Substitutions in a nanobody against a Pedobacter LuxR-type protein

The target is an HTH luxR-type domain-containing protein from Pedobacter, possibly one domain of it: MMNEPKIKSALYTKMPAELRRVKIFSSRELEILRLLAEGLDSKQIGEVLYLSTLTVRKHRQNMQIRHRCSNTAALISFAFRSGFLT

The starting nanobody, numbered sequentially rather than by an antibody scheme: QVQLQESGGGLVQAGGSLRLTCALSERISRFKSLGWFRQPPGKEREFVASLLVRRPFTHYTDSVKGRFTISRDNAENTLYLQMNSLKTEDTAVYYCAARATSPRDPDDFITYWGQGTQVTVSS

This is the structural model for those sequences.
């Protein structure tokens, strides 16, 4: 899935929604994604979640690398298209 | 010296409501965010809710969304947590927290904690 441009596999769609979300994004990653979509930067997300700014930046970078997204806009778009944000 | 003092805890039946108050010894504008945490019996302290001081933004842990409301009064230097539809799982010591930028590193934070107030929800 994460290495491929369009994962439409029957296996992925057969998983319960909760397991699909956990497999692709952790609960912490989903929190950060929701806050990014609200327009917060890494420092503000750290302020909201009581994390360091560096920890937030690490989560963002890891998600971008794992999902082959070149920037935050691409990551957010991927999350909406994949059904993890609404 | 930054001091935070919680009040408003107590014993309440499930389905009831409580309003927690946190008095801050300094102006709210000094801080970047204010928040509430709780420590259930035998568990680690966990995030409940927070707000940004300079932007109208609040965030809640999923288990309290729709039931709890964080708010503040800048003139009274006071943070609130309105807790409605309380469940026995909400039983915990509730702590208010305030977060400021670290003077040593602008990308880091210092967190100040209150002493805590007990909330007990009976069935």
């Amino acid at each position: 899935m994460m290495n491929e441009p369009k994962i439409k596999s029957a296996l992925y769609t057969k998983m319960p929604a909760e397991l699909r979300r956990v497999k692709i994004f952790s609960s912490r990653e989903l929190e950060i994604l929701r806050l990014l979509a609200e327009g917060l930067d890494s420092k503000q997300i750290g302020e909201v979640l009581y994390l360091s700014t560096l920890t937030v930046r690490k989560h963002r970078q890891n998600m971008q690398i794992r999902h082959r997204c070149s920037n935050t806009a691409a990551l957010i778009s991927f999350a909406f298209r994949s059904g993890f944000l609404t | 010296q930054v001091q935070l003092q919680e009040s408003g805890g107590g014993l309440v039946q499930a389905g009831g409501s409580l309003r927690l108050t946190c008095a801050l010894s300094e102006r709210i504008s000094r801080f970047k965010s204010l928040g509430w945490f709780r420590q259930p019996p035998g568990k680690e302290r966990e995030f409940v809710a927070s707000l940004l001081v300079r932007r109208p933004f609040t965030h809640y842990t999923d288990s309290v969304k729709g039931r709890f409301t964080i708010s503040r009064d800048n003139a009274e230097n006071t943070l609130y947590l309105q807790m409605n539809s309380l469940k026995t799982e909400d039983t915990a010591v509730y702590y208010c927290a305030a977060r400021a930028t670290s003077p040593r590193d602008p990308d880091d934070f210092i967190t100040y904690w209150g002493q805590g107030t007990q909330v007990t929800v009976s069935s």

All structures and binding effects here are computed estimates that await experimental confirmation.

Step 1. Problem: Does changing the binder's CDR3 Asp108 to Glu lose or gain affinity relative to the starting design, our first incumbent? Solution: Neither is predicted. Asp108 only grazes target Ser52, and Glu makes no stable contact. Binder Asp107 also loses its backbone hydrogen bond to target Thr53, at no apparent cost.

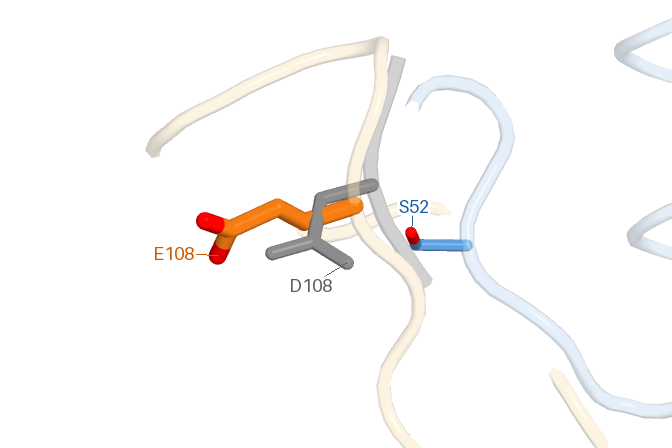
Asp108 to Glu near target Ser52, with the old side chain gray, the new one orange and target residues blue. The close-ups each come from a single predicted structure, whose polar contacts are dashed; only those that persist from model to model count as bonds in the text.

Step 2. Problem: If we change CDR1 Ser33 to Leu, do we lose affinity? Solution: Yes, predicted affinity falls sharply. Serine rests against target Glu47 and hydrogen-bonds to its backbone, whereas the variant cannot be placed confidently on the target. Leucine lacks the hydroxyl and is probably too bulky here.

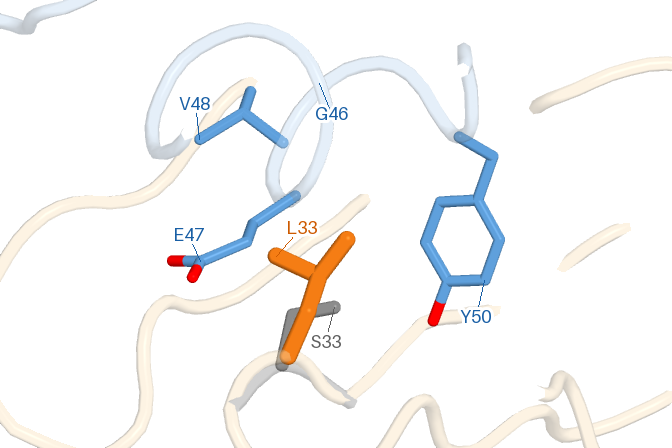
Ser33 to Leu, laid onto the earlier design's pose, with target Gly46, Glu47, Val48 and Tyr50.

Step 3. Problem: Does CDR3 Arg99 to Lys improve the binder's affinity? Solution: No, predicted affinity is steady. Like arginine, lysine hydrogen-bonds to the backbone of target Gly46 and Leu51 and lies against Tyr50, although binder Phe109 loses contact with Gly46. Either long, positive donor seems to suit these backbone oxygens.

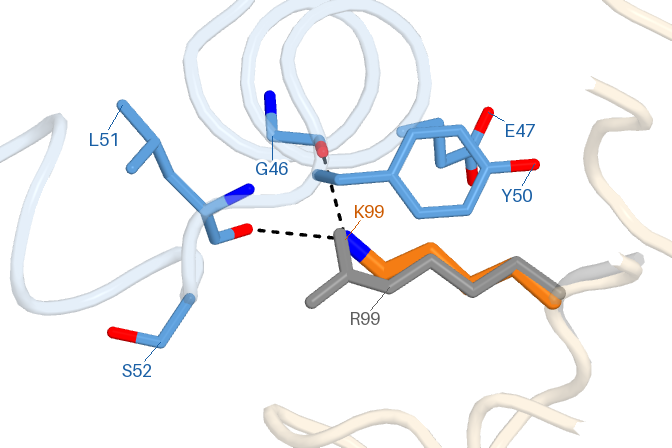
Arg99 to Lys with target Gly46, Glu47, Tyr50, Leu51 and Ser52.

Step 4. Problem: If the binder carried Asp107 to Glu in CDR3, would binding get stronger? Solution: No, it is expected to stay about the same. Both acids form a salt bridge with target Arg57 and a hydrogen bond from their own backbone to Thr53. The extra length appears to be accommodated without adding anything.

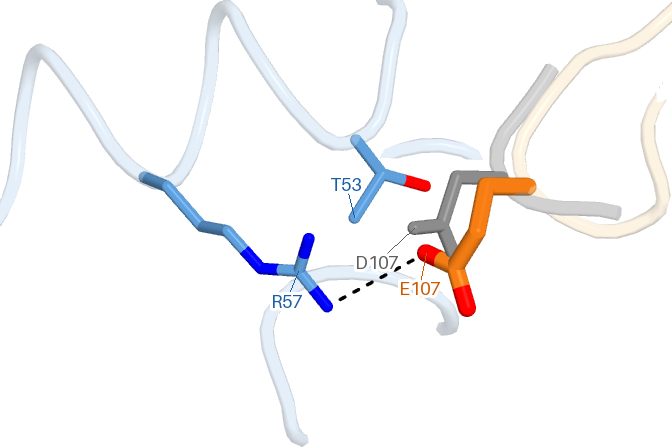
Asp107 to Glu with target Thr53 and Arg57.

Step 5. Problem: Can the variant with CDR2 Arg54 to Asn out-bind the incumbent? Solution: No, the prediction is a tie. Neither residue keeps a contact with the target, which probably explains why removing the positive charge matters so little.

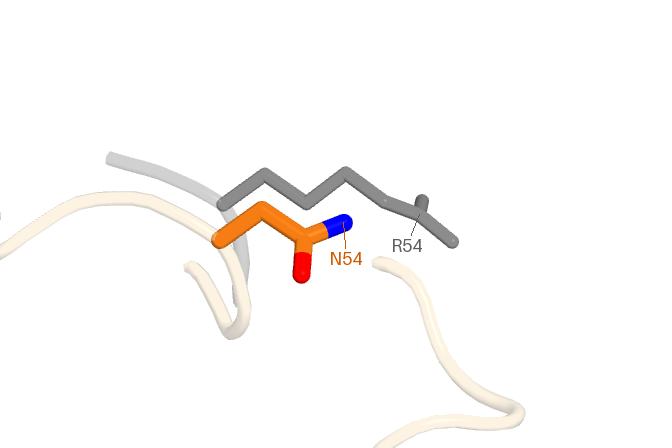
Arg54 to Asn, with no target residue close enough to draw.

Step 6. Problem: How does CDR2 Ser50 to Ala look for binding? Solution: Unremarkable, with modelled binding essentially unchanged. Serine's hydrogen bond to the backbone of target Val48 gives way to nonpolar contact with that residue, and binder Asp107 gains packing against target Thr53. The hydroxyl seems dispensable when the replacement is small.

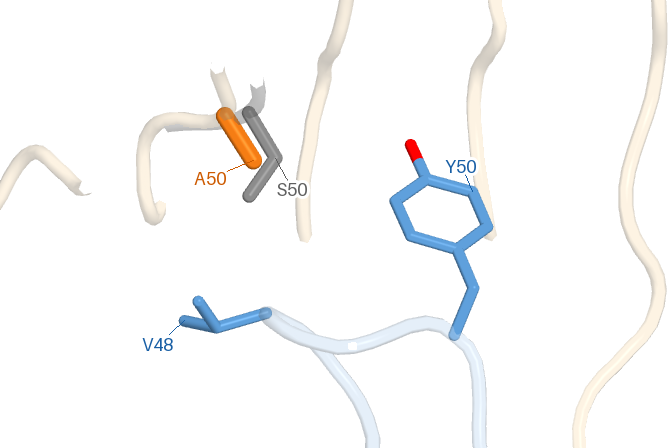
Ser50 to Ala with target Val48 and Tyr50.

Step 7. Problem: Does CDR2 Leu52 to Trp lose or gain affinity relative to the incumbent? Solution: It is predicted to lose affinity. Leucine nestles against target Glu47 and Val48, but with tryptophan the model finds no reliable binding arrangement. The large, rigid ring probably does not fit the space leucine fills.

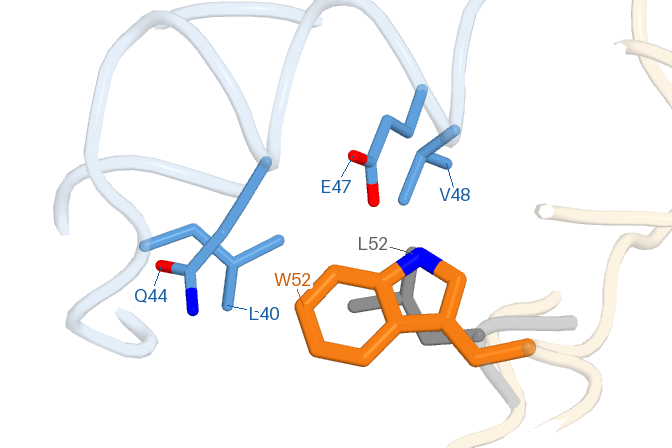
Leu52 to Trp with target Leu40, Gln44, Glu47 and Val48.

Step 8. Problem: If we change CDR2 Phe57 to Val, do we lose affinity? Solution: No, computed affinity is kept. Phenylalanine covers target Leu35, Glu38, Leu40 and Val48, while valine reaches only Leu40. Binder Leu52 now also meets Leu40, perhaps compensating, and binder Ala97 loses its backbone hydrogen bond to target Tyr50. A smaller hydrophobic group appears sufficient for this largely nonpolar patch.

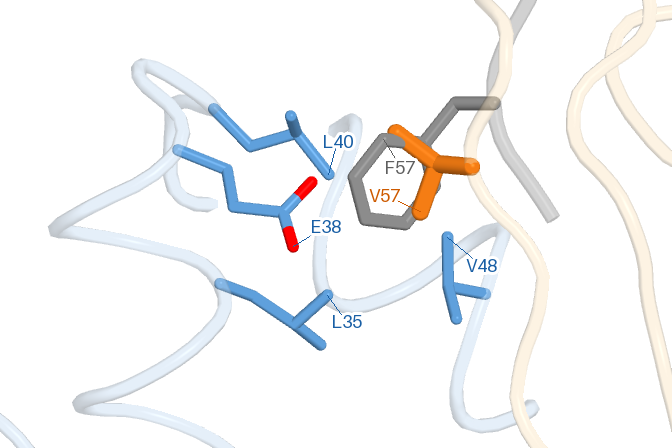
Phe57 to Val with target Leu35, Glu38, Leu40 and Val48.

Step 9. Problem: Does Phe57 to Asn, at the same CDR2 position, improve affinity? Solution: No, predicted affinity drops. Phenylalanine's contacts with that target patch give way to an uncertain pose. Since valine is tolerated, the likely difficulty is placing a polar amide against leucine and valine side chains, more than the loss of size.

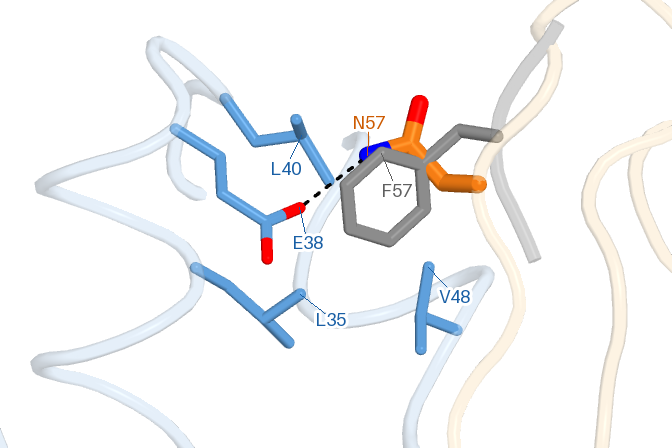
Phe57 to Asn with target Leu35, Glu38, Leu40 and Val48.

Step 10. Problem: If the binder carried Arg99 to Glu in CDR3, would binding get stronger? Solution: No, it is predicted to weaken greatly. The variant has no dependable pose. Unlike arginine or lysine, glutamate cannot donate hydrogen bonds to the backbone oxygens of target Gly46 and Leu51, and its negative charge probably repels them.

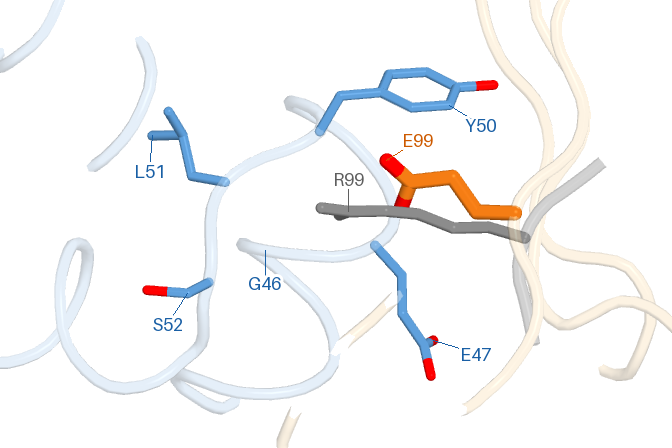
Arg99 to Glu with target Gly46, Glu47, Tyr50, Leu51 and Ser52.

Step 11. Problem: Can the variant with CDR3 Thr101 to Ser out-bind the incumbent? Solution: No, they are modelled as about equal. Both residues merely brush target Lys43, so threonine's methyl group seems to contribute little.

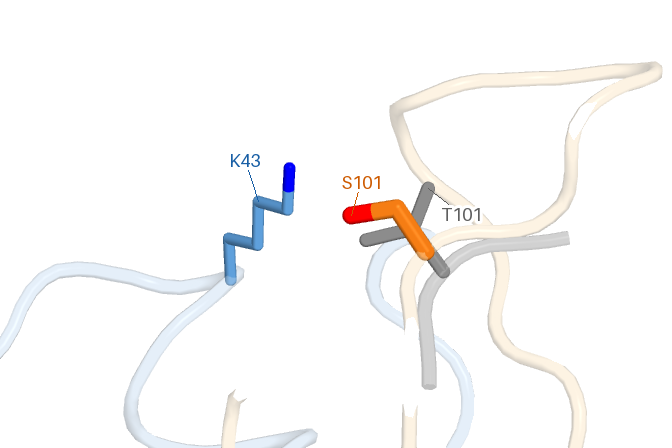
Thr101 to Ser with target Lys43.

Step 12. Problem: How does CDR3 Asp108 to Gln look for binding? Solution: Neutral, with little predicted change. The faint contact with target Ser52 disappears, as it does with glutamate. Neither charge nor length appears important at this peripheral position.

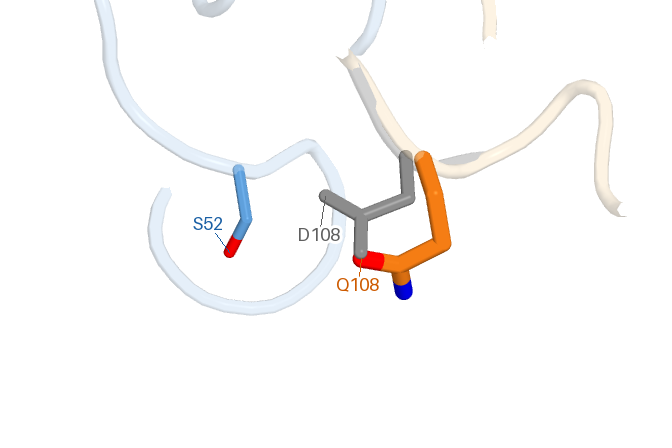
Asp108 to Gln with target Ser52.

Step 13. Problem: Does CDR3 Ala97 to Pro lose or gain affinity relative to the incumbent? Solution: It gains predicted affinity and becomes the new incumbent. Both residues pack against target Tyr50 and hydrogen-bond to it through their backbone, so the contacts do not explain the gain. Proline may stiffen the base of the loop in a useful shape.

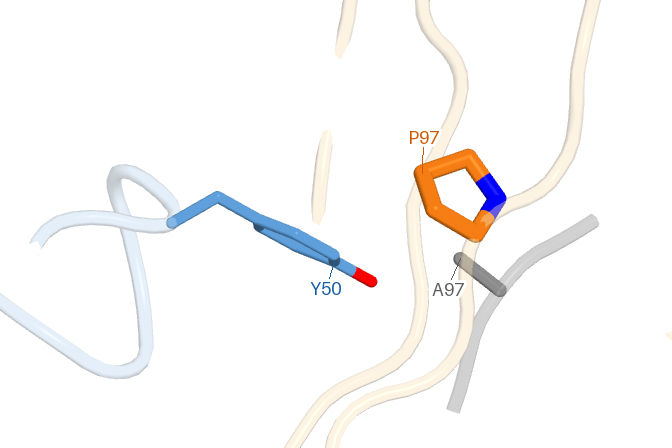
Ala97 to Pro with target Tyr50.

Step 14. Problem: If we change CDR2 Ser50 to Gln, do we lose affinity? Solution: Yes, computed affinity falls steeply. Serine hydrogen-bonds to the backbone of target Val48, while the glutamine variant fails to settle convincingly on the target. Alanine is tolerated without that bond, so crowding is the likelier cause.

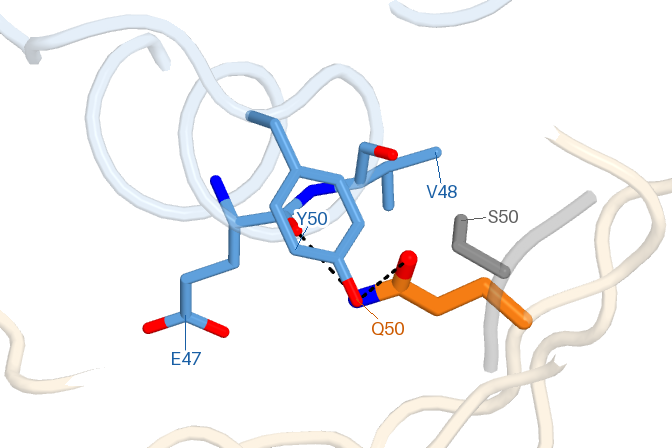
Ser50 to Gln with target Glu47, Val48 and Tyr50.

Step 15. Problem: Does CDR1 Leu34 to Pro improve the binder's affinity? Solution: No, modelled affinity drops. Leucine has only marginal contact with target Tyr50, yet proline leaves the pose in doubt. It may distort the backbone between binder Ser33 and Gly35, which hydrogen-bond to target Glu47 and Tyr50 respectively.

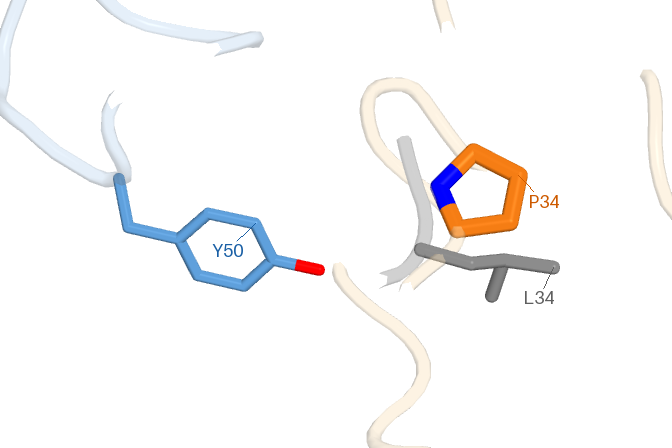
Leu34 to Pro with target Tyr50.

Step 16. Problem: If the binder carried Lys32 to Arg in CDR1, would binding get stronger? Solution: Yes, it is predicted to strengthen, and Arg32 joins Pro97 in the incumbent. Lysine simply leans on target Glu47, whereas arginine keeps that packing and adds a salt bridge. This pairing probably outweighs its closeness to the like-charged target Lys43.

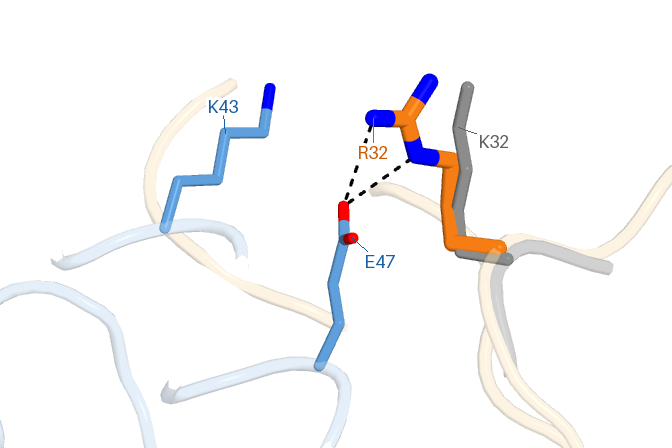
Lys32 to Arg with target Lys43 and Glu47.

Step 17. Problem: Can the variant with CDR3 Asp107 to Tyr out-bind the incumbent? Solution: No, a tie is predicted. Tyrosine gives up the salt bridge to target Arg57 and a hydrogen bond to Thr53, but keeps the backbone-to-backbone bond with Thr53 and lies across Thr53, Leu54 and Arg57. Binder His59 also gains packing against target Glu31. Broader contact seems to offset the lost charge pair.

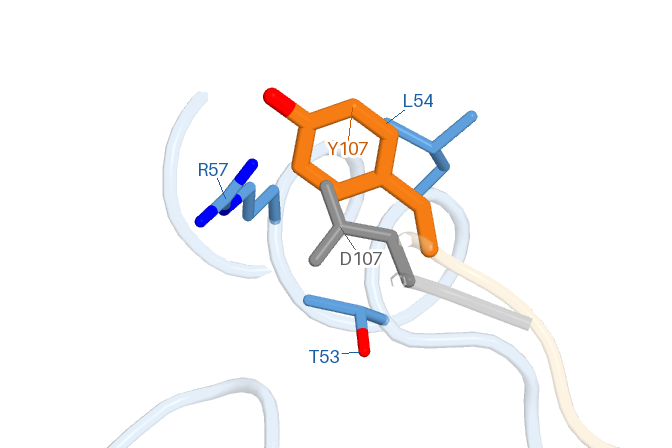
Asp107 to Tyr with target Thr53, Leu54 and Arg57.

Step 18. Problem: How does CDR2 Leu52 to Arg look for binding? Solution: Poor; predicted binding deteriorates. Leucine's packing against target Glu47 and Val48 is replaced by glancing contacts with Leu40, Gln44 and Glu47. Binder Ser50 gains contact with target Tyr50, but binder Asp107 loses its salt bridge to target Arg57. Together with tryptophan, this suggests that the site prefers a compact hydrophobic side chain.

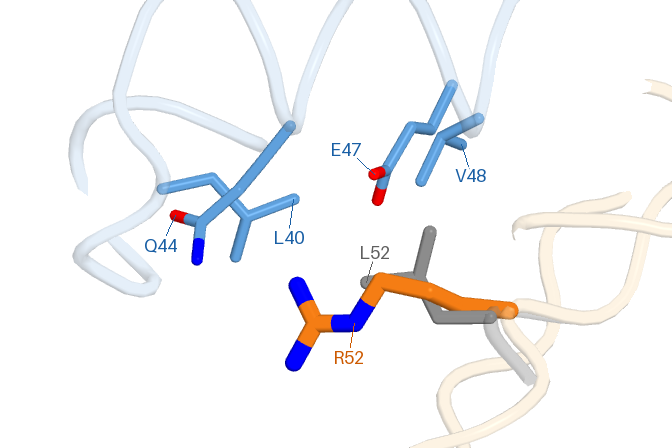
Leu52 to Arg with target Leu40, Gln44, Glu47 and Val48.

Step 19. Problem: Does CDR3 Thr111 to Asp lose or gain affinity relative to the incumbent? Solution: A gain is predicted, and the substitution is kept. Both residues sit against target Tyr50, while binder Ser33 gains a backbone hydrogen bond to that tyrosine. Aspartate forms no salt bridge with the target, so the benefit may come indirectly, through a small adjustment of the loops.

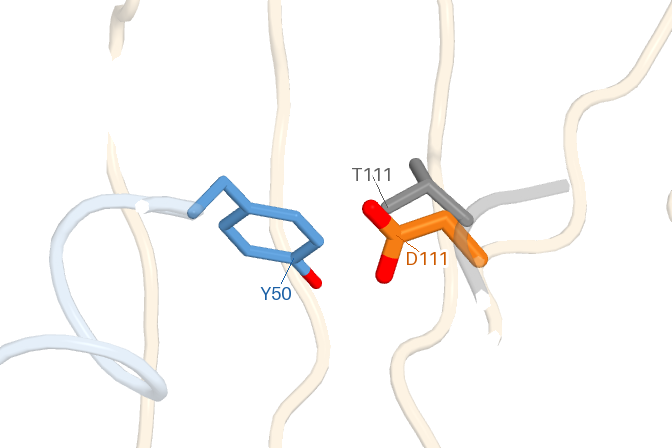
Thr111 to Asp with target Tyr50.

The best design combines Lys32 to Arg, Ala97 to Pro and Thr111 to Asp, and is predicted to bind far better than the start, with a confidently modelled interface: QVQLQESGGGLVQAGGSLRLTCALSERISRFRSLGWFRQPPGKEREFVASLLVRRPFTHYTDSVKGRFTISRDNAENTLYLQMNSLKTEDTAVYYCPARATSPRDPDDFIDYWGQGTQVTVSS

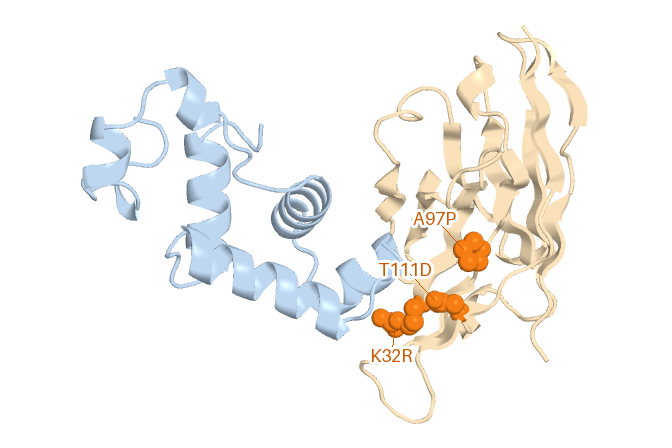
The final complex, with the target pale blue, the binder pale orange and the substituted side chains as orange spheres.

The predictions favor a binder that grips the target from Gly46 to Leu51, where a helix ends in a loop. Target Tyr50 is surrounded by binder Ser33, Gly35, Phe37, Pro97, Arg99 and Asp111, while target Glu47 pairs with binder Arg32. On the binder, the predictions favor serine at 33, serine or alanine at 50, leucine at 52, a hydrophobic residue at 57 facing target Leu40, and arginine or lysine at 99 to meet the target's backbone. Binder position 107 accepts an acid or tyrosine beside target Arg57, and positions 54, 101 and 108 seem indifferent to the substitutions tried. The predictions argue against added bulk at binder positions 33, 50 and 52, proline at 34, a polar amide at 57 and negative charge at 99.